Biochemist: The target is a halobacterial output domain-containing protein from Haloarchaeobius: MHEDEHTESKATVQRQFDFEGIDPSMAVVQTLAEATEQPPLQVETLFDYIDPDALDTLLRSSGHGDFEPVTSVVFSIEERTVTVGCDGFVVVAGP

The starting nanobody, numbered sequentially along its chain, is: QVQLVEYGGGSVQAGGYLRLSCVASGSNSSNFAMGWYRQAPGKERELVASIYSDYPYPYADSVKGRFTISRDNAKNTVYLQMNSLKPEDTAVYYCAAADLRYRTLDYWGQGTQVTVSS

This is the structural model for those sequences.
Amino acid sequence: MHEDEHTESKATVQRQFDFEGIDPSMAVVQTLAEATEQPPLQVETLFDYIDPDALDTLLRSSGHGDFEPVTSVVFSIEERTVTVGCDGFVVVAGP
Amino acid sequence: QVQLVEYGGGSVQAGGYLRLSCVASGSNSSNFAMGWYRQAPGKERELVASIYSDYPYPYADSVKGRFTISRDNAKNTVYLQMNSLKPEDTAVYYCAAADLRYRTLDYWGQGTQVTVSS
Repeated sequence: MHEDEHTESKATVQRQFDFEGIDPSMAVVQTLAEATEQPPLQVETLFDYIDPDALDTLLRSSGHGDFEPVTSVVFSIEERTVTVGCDGFVVVAGP
Repeated sequence: QVQLVEYGGGSVQAGGYLRLSCVASGSNSSNFAMGWYRQAPGKERELVASIYSDYPYPYADSVKGRFTISRDNAKNTVYLQMNSLKPEDTAVYYCAAADLRYRTLDYWGQGTQVTVSS
């Protein structure tokens, strides 16, 4: 039970995707573009912050070991927090 | 690889309208952000409008309310409807596309001239 501590901003964007039909990295780009309200051809690329292929690989598979599977990835782009769940949920929060 | 071809440029009197189109070809071009830049003589190239997926972005202030960007994914085509044209809109208009996941995937069309006479 975790609620946003910055509810007054309303800058949070949430989207649900089917990762069978879209790569996680592309889902992040779509959600981030909506959240930033910046022209898409002038925003920085995802690659400046995280390897898109690595993100896609991590979230599409649980790996081959006995370790717990990855359930989500959290990282920062500038002053925004991006959360990507293996269930297809993408959240861009902040600043 | 993605190829971009612009259509619809030309000459028009002030107050008139034009519709530019940019046809994209190549593998999976529908996943790209696309948009229009323009460059007037002696000026820096500027972004006019862009669209990603079906989400149009805010326009440059100089064209807000007069220009509309739209996309037809079935035809891999992006349109720029330009209404209430002014002489200061005179420029070469370039279609551009990029995969926003990677910095190295920028594509440009050859440009189409738009001339607005008073």

Structural biologist: All structures and binding effects here are model predictions, so experiments might show something different.

Biochemist: Start with Y57F in the binder's CDR2. Y57 hydrogen-bonds to the backbone of target A33 and lies against A33 and the stretch from E37 to P40. Is this mutant a poorer binder than the starting parent?

Structural biologist: Yes, it is predicted to be poorer, so the parent stays. The mutant has no reliable placement on the target. Losing the hydroxyl may remove an anchor that this particular pose needs.

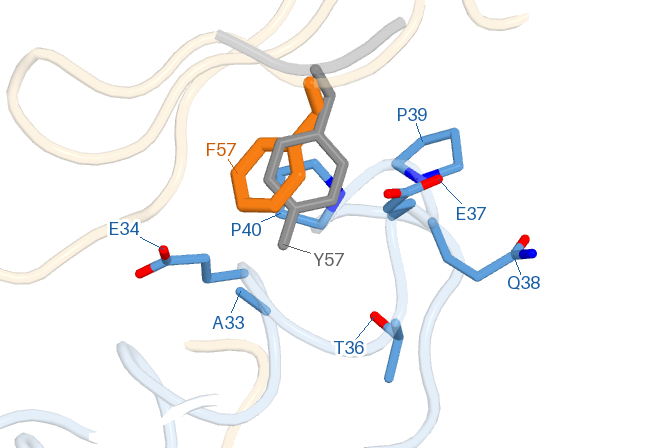
Y57F near target A33 and E37 to P40, with the old side chain gray, the new one orange and target residues blue. Throughout, dashed lines are the polar contacts of just the one model drawn; only those that persist from model to model count as bonds in the text.

Biochemist: Next is Y57P+Y102G. Y57 has those same contacts, while Y102 in CDR3 rests on target F47 and P52 and hydrogen-bonds to D53. True or false: this mutant would outperform the parent.

Structural biologist: False, it is predicted to underperform badly, with no trustworthy pose. Removing both rings probably costs much contact surface, though I cannot apportion the damage.

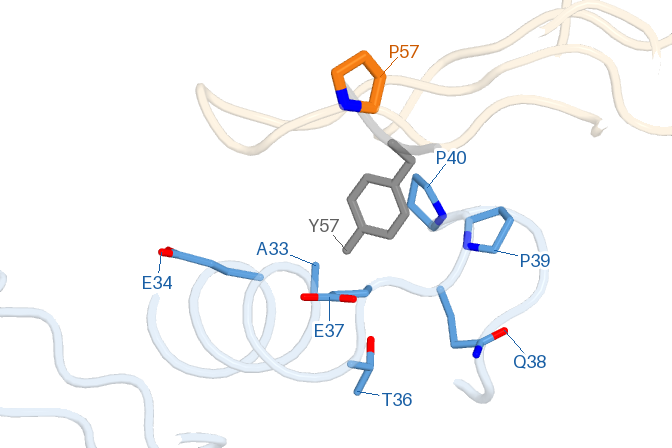
Y57P beside target A33 and E37 to P40.

Biochemist: Binder S53, in CDR2, only grazes target Q30. Would S53M compromise the hold?

Structural biologist: Unlikely; the predicted hold stays about the same, and the parent is kept. Methionine reaches target I22, M26 and Q30, but binder Y55 loses its hydrogen bond to target R15. Gains and losses may cancel.

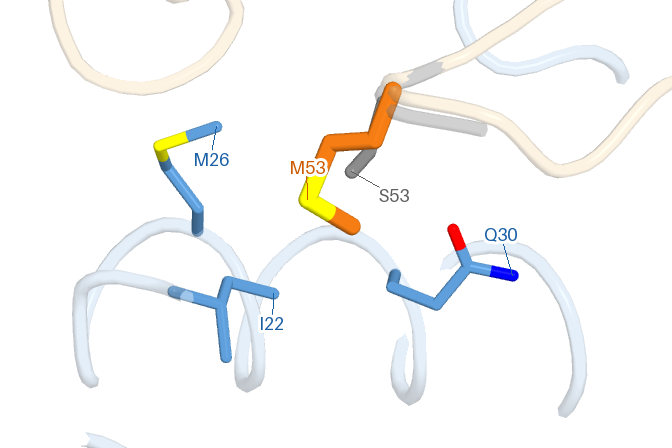
S53M with target I22, M26 and Q30.

Biochemist: What consequence does Y57F+A96F have? Y57 still bonds to the backbone of target A33, and A96 in CDR3 hardly reaches target L41.

Structural biologist: Predicted binding becomes much stronger, and this is the new parent. The pose shifts: F96 meets target L41, while F57 settles against V29, Q30, A33 and P40. Since Y57F alone is unfavorable, A96F appears to make the difference, probably by covering the hydrophobic leucine. Whether F57 helps in the new pose is unclear, as A96F is not tested alone.

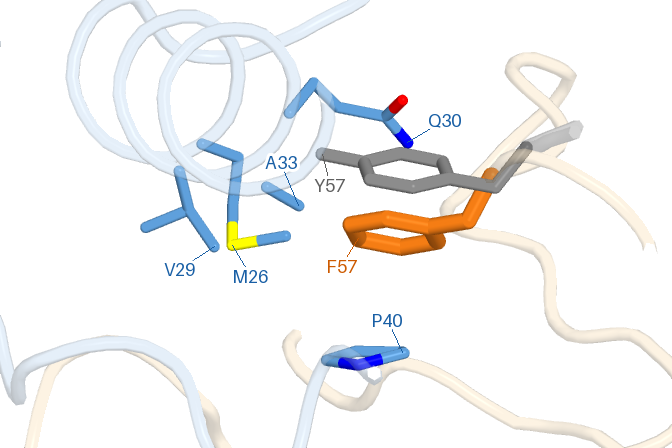
Y57F among target M26, V29, Q30, A33 and P40.

Biochemist: Binder D106 in CDR3 also just brushes target L41. Does D106V weaken or strengthen the association?

Structural biologist: It strengthens it in the prediction and is carried forward. Valine makes real contact with L41, although binder Y102 loses a hydrogen bond to target D51. A nonpolar neighbor probably suits the leucine better than a carboxylate, which is costly to shield from water.

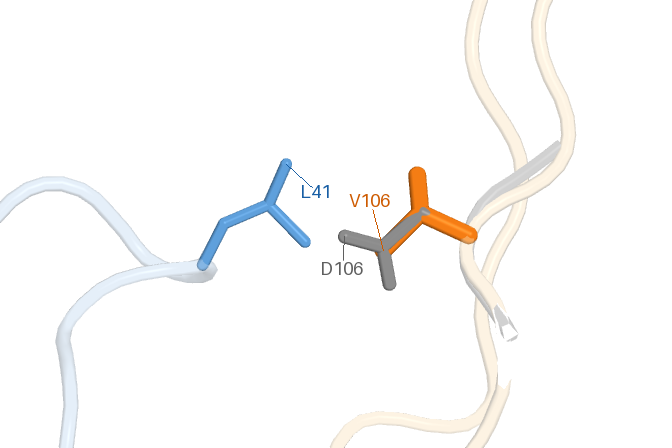
D106V next to target L41.

Biochemist: Consider P56H+Y102K. Binder P56 in CDR2 skims target Q30, and Y102 sits on target F47 and P52, bonded to D53. Does the pair raise, lower or preserve binding?

Structural biologist: It lowers predicted binding sharply. H56 still only skims Q30, while K102 keeps the F47 and P52 contacts and forms a salt bridge with D53. The contacts do not explain the drop; losing either proline's rigidity or tyrosine's flat ring could matter.

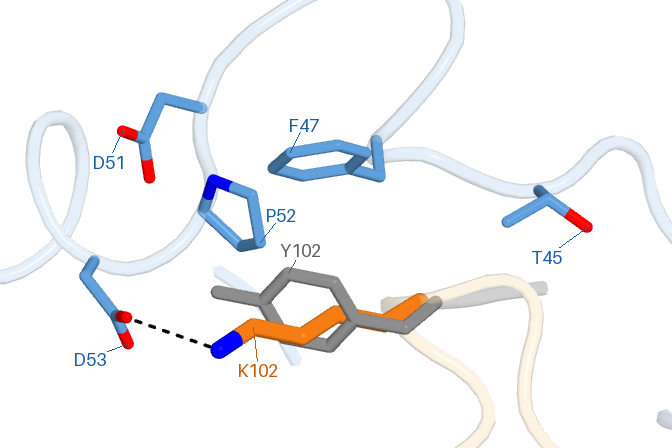
Y102K with target F47, D51, P52 and D53.

Biochemist: In Y52H+L100P, the CDR2 tyrosine being replaced touches target I22 and M26, and the CDR3 leucine touches V29 and P40. Is this mutant a poorer binder?

Structural biologist: Yes, far poorer by prediction, and its position on the target is uncertain. Proline could distort CDR3 and give up leucine's hydrophobic contacts, but the histidine may share the blame.

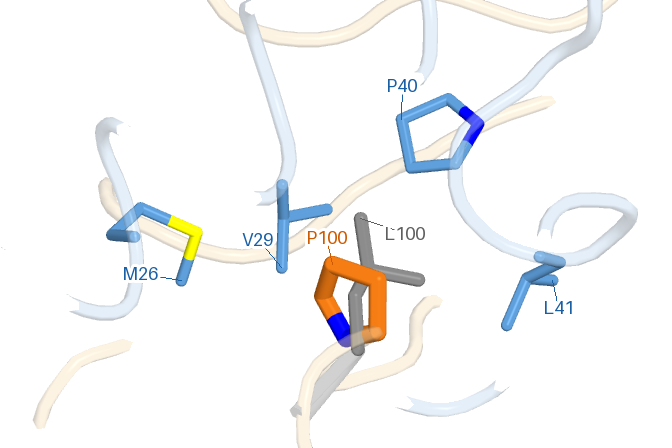
L100P near target M26, V29, P40 and L41.

Biochemist: Binder R103 in CDR3 forms a salt bridge with target D48. True or false: R103Y would outperform the parent.

Structural biologist: False, it is expected to underperform. Tyrosine leans on target T45, the salt bridge goes, and binder S53 loses a hydrogen bond to the backbone of target G21. This acidic neighborhood probably prefers a flexible, positive side chain to a neutral ring.

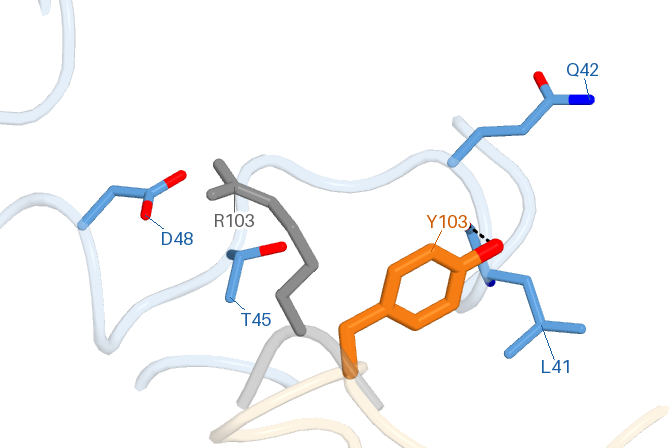
R103Y with target L41, Q42, T45 and D48.

Biochemist: Binder Y52 lies against target I22 and M26. Would Y52Q compromise the hold?

Structural biologist: Unlikely; the modelled hold tightens, making this the parent. Glutamine still touches M26 and hydrogen-bonds to its backbone and to target Q30. Binder Y55 and P56 also gain contacts with Q30, and S53 now meets I22. The slimmer amide seems to let CDR2 fit the helix more closely while supplying polar partners.

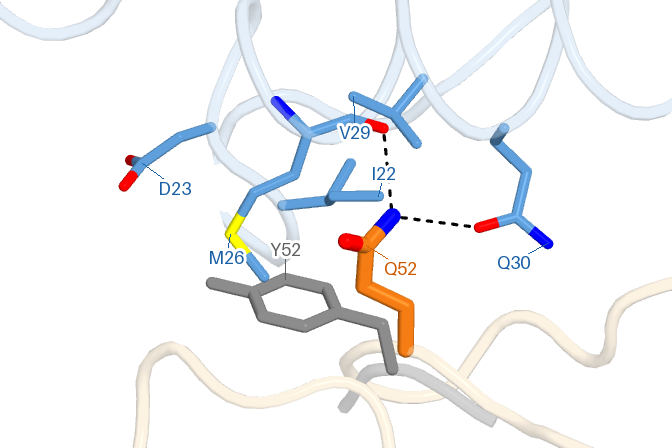
Y52Q beside target I22, M26, V29 and Q30.

Biochemist: With binder S53 now against target I22, what consequence does S53M have?

Structural biologist: Essentially none; predicted binding is unchanged, and serine stays. Methionine touches both I22 and M26 on the target. As before, extra contact here brings no clear benefit, perhaps because ordering a flexible side chain offsets it.

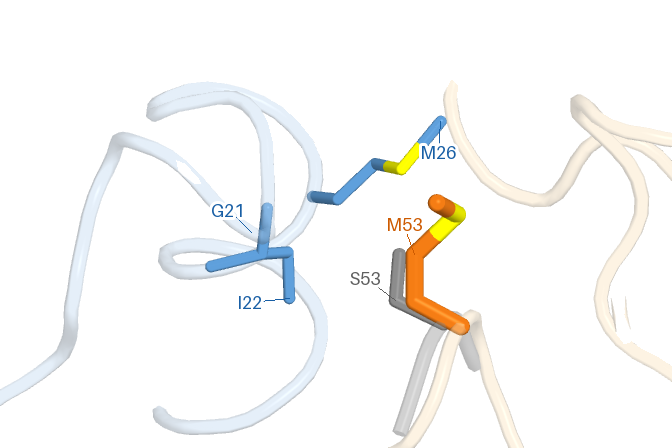
S53M near target G21, I22 and M26.

Biochemist: Binder F96 rests on target L41. Does F96R weaken or strengthen the association?

Structural biologist: It weakens it greatly in the prediction, leaving no dependable pose. Arginine would put a charge against the leucine, which supports the idea that this spot needs hydrophobic cover and not merely bulk.

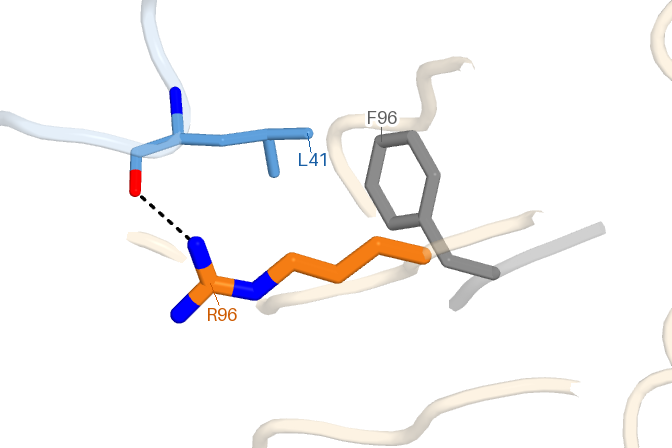
F96R facing target L41.

Biochemist: Consider Y55R in CDR2. Y55 touches target F17, I22 and Q30, hydrogen-bonds to the backbone of D18, and bonds to Q30 through its own backbone. Does the edit raise, lower or preserve binding?

Structural biologist: It lowers predicted binding a great deal. Arginine still reaches F17 and Q30, but the I22 contact and those hydrogen bonds disappear, as do binder Q52's bonds to the helix. The tyrosine probably fills this partly hydrophobic site and steadies the whole loop.

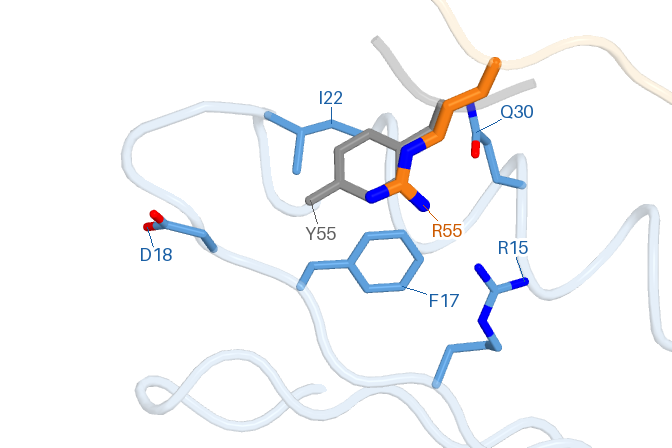
Y55R among target R15, F17, D18, I22 and Q30.

Biochemist: Binder L105 in CDR3 has no consistent contact with the target. Is L105T a poorer binder?

Structural biologist: No, it is predicted to be equivalent, so the parent is retained. Threonine makes no lasting contact either, which probably explains the indifference.

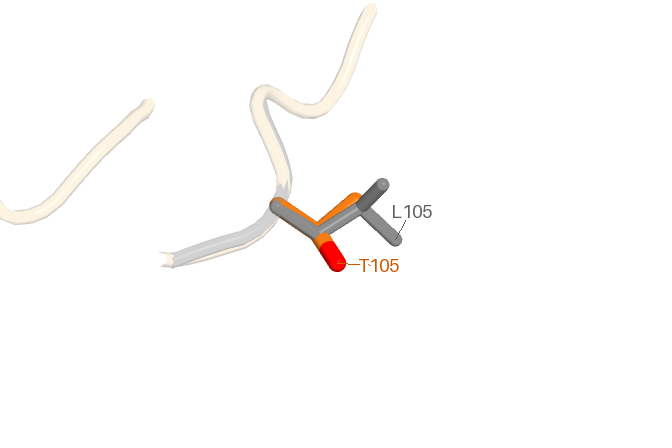
L105T, with no target residue close enough to be drawn.

Biochemist: Binder Y102 still covers target F47 and P52 and bonds to D53. True or false: Y102D would outperform the parent.

Structural biologist: False, it would underperform severely, by prediction. Aspartate only brushes target T45 and F47, and binder R103 loses its salt bridge to target D48. Losing the ring while bringing negative charge near target D51 and D53 is the likely cause. The earlier glycine and lysine mutants fit a need for the ring, though each carries another edit.

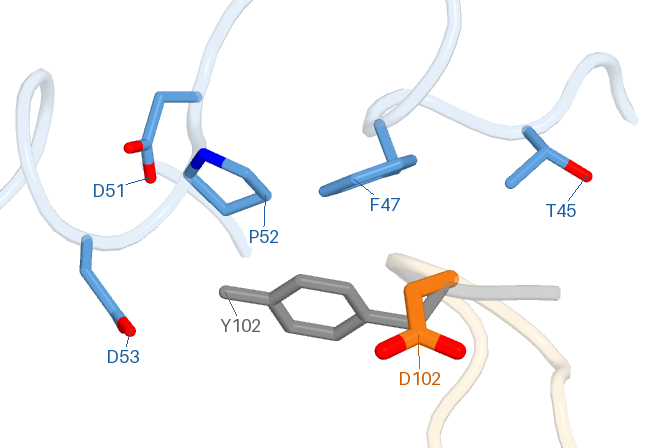
Y102D with target T45, F47, D51, P52 and D53.

Biochemist: The backbone of binder P56 hydrogen-bonds to target Q30. Would P56G compromise the hold?

Structural biologist: Yes, the predicted hold loosens a lot. Glycine makes no stable contact, binder Q52 loses its hydrogen bonds, and S53 leaves target I22. Glycine has the same backbone carbonyl, so proline's real contribution is probably to hold CDR2 in shape.

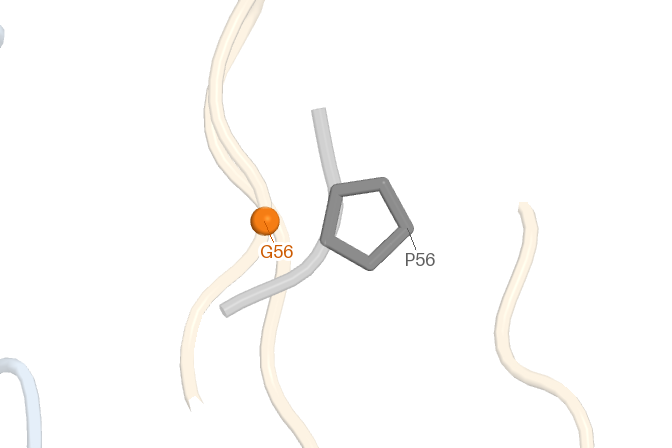
P56G, with no target residue near enough to be drawn.

Biochemist: Binder R103 now touches target T45 as well as pairing with D48. What consequence does R103K have?

Structural biologist: None to speak of; predicted binding is about the same, and arginine remains. Lysine keeps T45 and trades the salt bridge for hydrogen bonds to the backbone of target L41 and V43. Taken with R103Y, this suggests that a positive, hydrogen-bonding side chain matters more than that particular bridge.

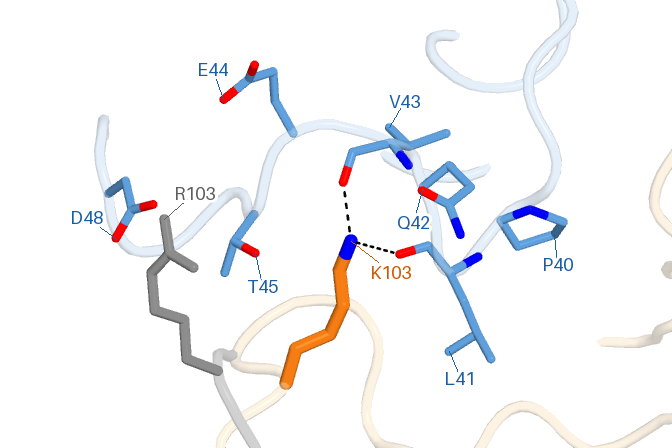
R103K with target L41, V43, T45 and D48.

Biochemist: Take Y55R+F57R. Binder Y55 spans target F17, D18, I22 and Q30, while F57 lies on V29, Q30, A33 and P40. Does the pair weaken or strengthen the association?

Structural biologist: It weakens the modelled association markedly. R55 forms a salt bridge with target E34 but sits near the like-charged R15. R57 touches target A33 and P40 and bonds to the backbone of Q38, while binder Q52 loses its hydrogen bonds. The new polar contacts apparently cannot replace the aromatic fit, and Y55R is already unfavorable alone.

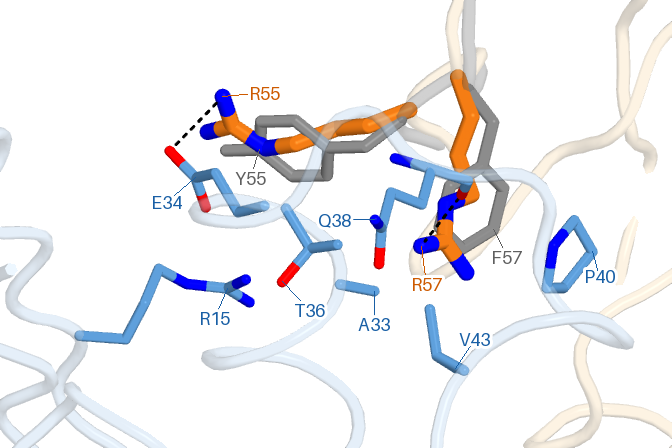
Y55R+F57R near target R15, A33, E34, Q38 and P40.

Biochemist: Consider F57R by itself, replacing the ring on target V29, Q30, A33 and P40. Does it raise, lower or preserve binding?

Structural biologist: It lowers predicted binding steeply. Arginine finds no steady partner, and binder Q52 again loses its bonds to target M26 and Q30. This mostly nonpolar patch seems to need a ring, whose loss unsettles the rest of CDR2.

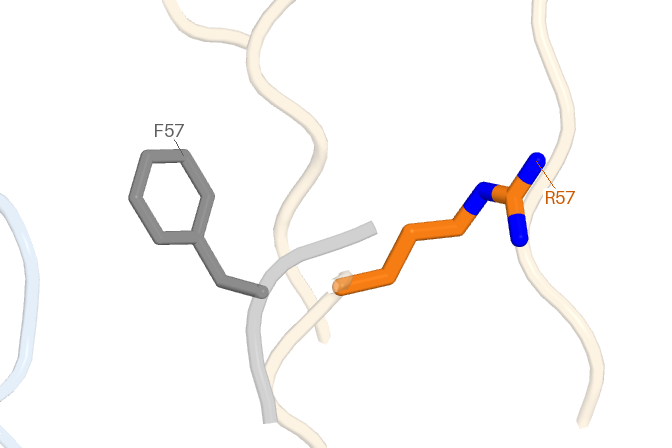
F57R, with no target residue in drawing range.

Biochemist: Which design comes out best overall?

Structural biologist: The one carrying Y52Q+Y57F+A96F+D106V, which has a confidently modelled interface and is predicted to bind far better than the start: QVQLVEYGGGSVQAGGYLRLSCVASGSNSSNFAMGWYRQAPGKERELVASIQSDYPFPYADSVKGRFTISRDNAKNTVYLQMNSLKPEDTAVYYCFAADLRYRTLVYWGQGTQVTVSS

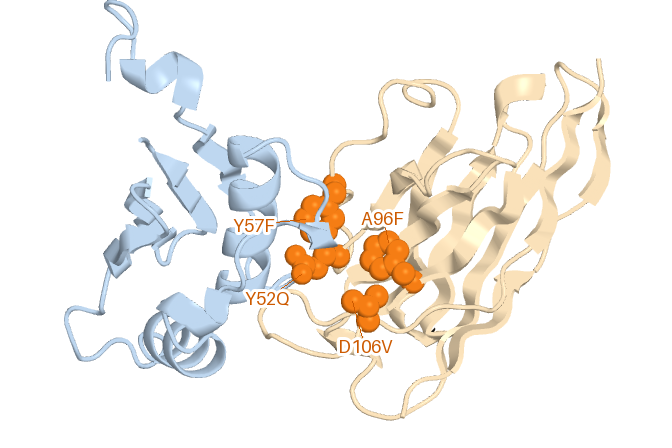
The final complex, with the target pale blue, the binder pale orange and the side chains that differ from the start as orange spheres.

Biochemist: So what does this target want from a binder?

Structural biologist: The predictions favor hydrophobic cover for target L41, supplied by binder F96 and V106 alongside L100 and framework Y37 and W108. Along the target helix from M26 to A33, they favor a CDR2 with a hydrogen-bonding amide at 52, proline at 56 and an aromatic ring at 57, with Y55 reaching across to target F17 and I22.

Around target F47 and P52, they favor tyrosine at binder 102 and arginine or lysine at 103. Binder R101, never edited, adds a modelled salt bridge to target D56. Binder positions 53 and 105 tolerate the edits tried, without gain.

They disfavor arginine at binder 55, 57 or 96, aspartate at 102, tyrosine at 103 and glycine at 56. Even on this acidic target, the predictions give no reason to trade a well-seated ring for a salt bridge.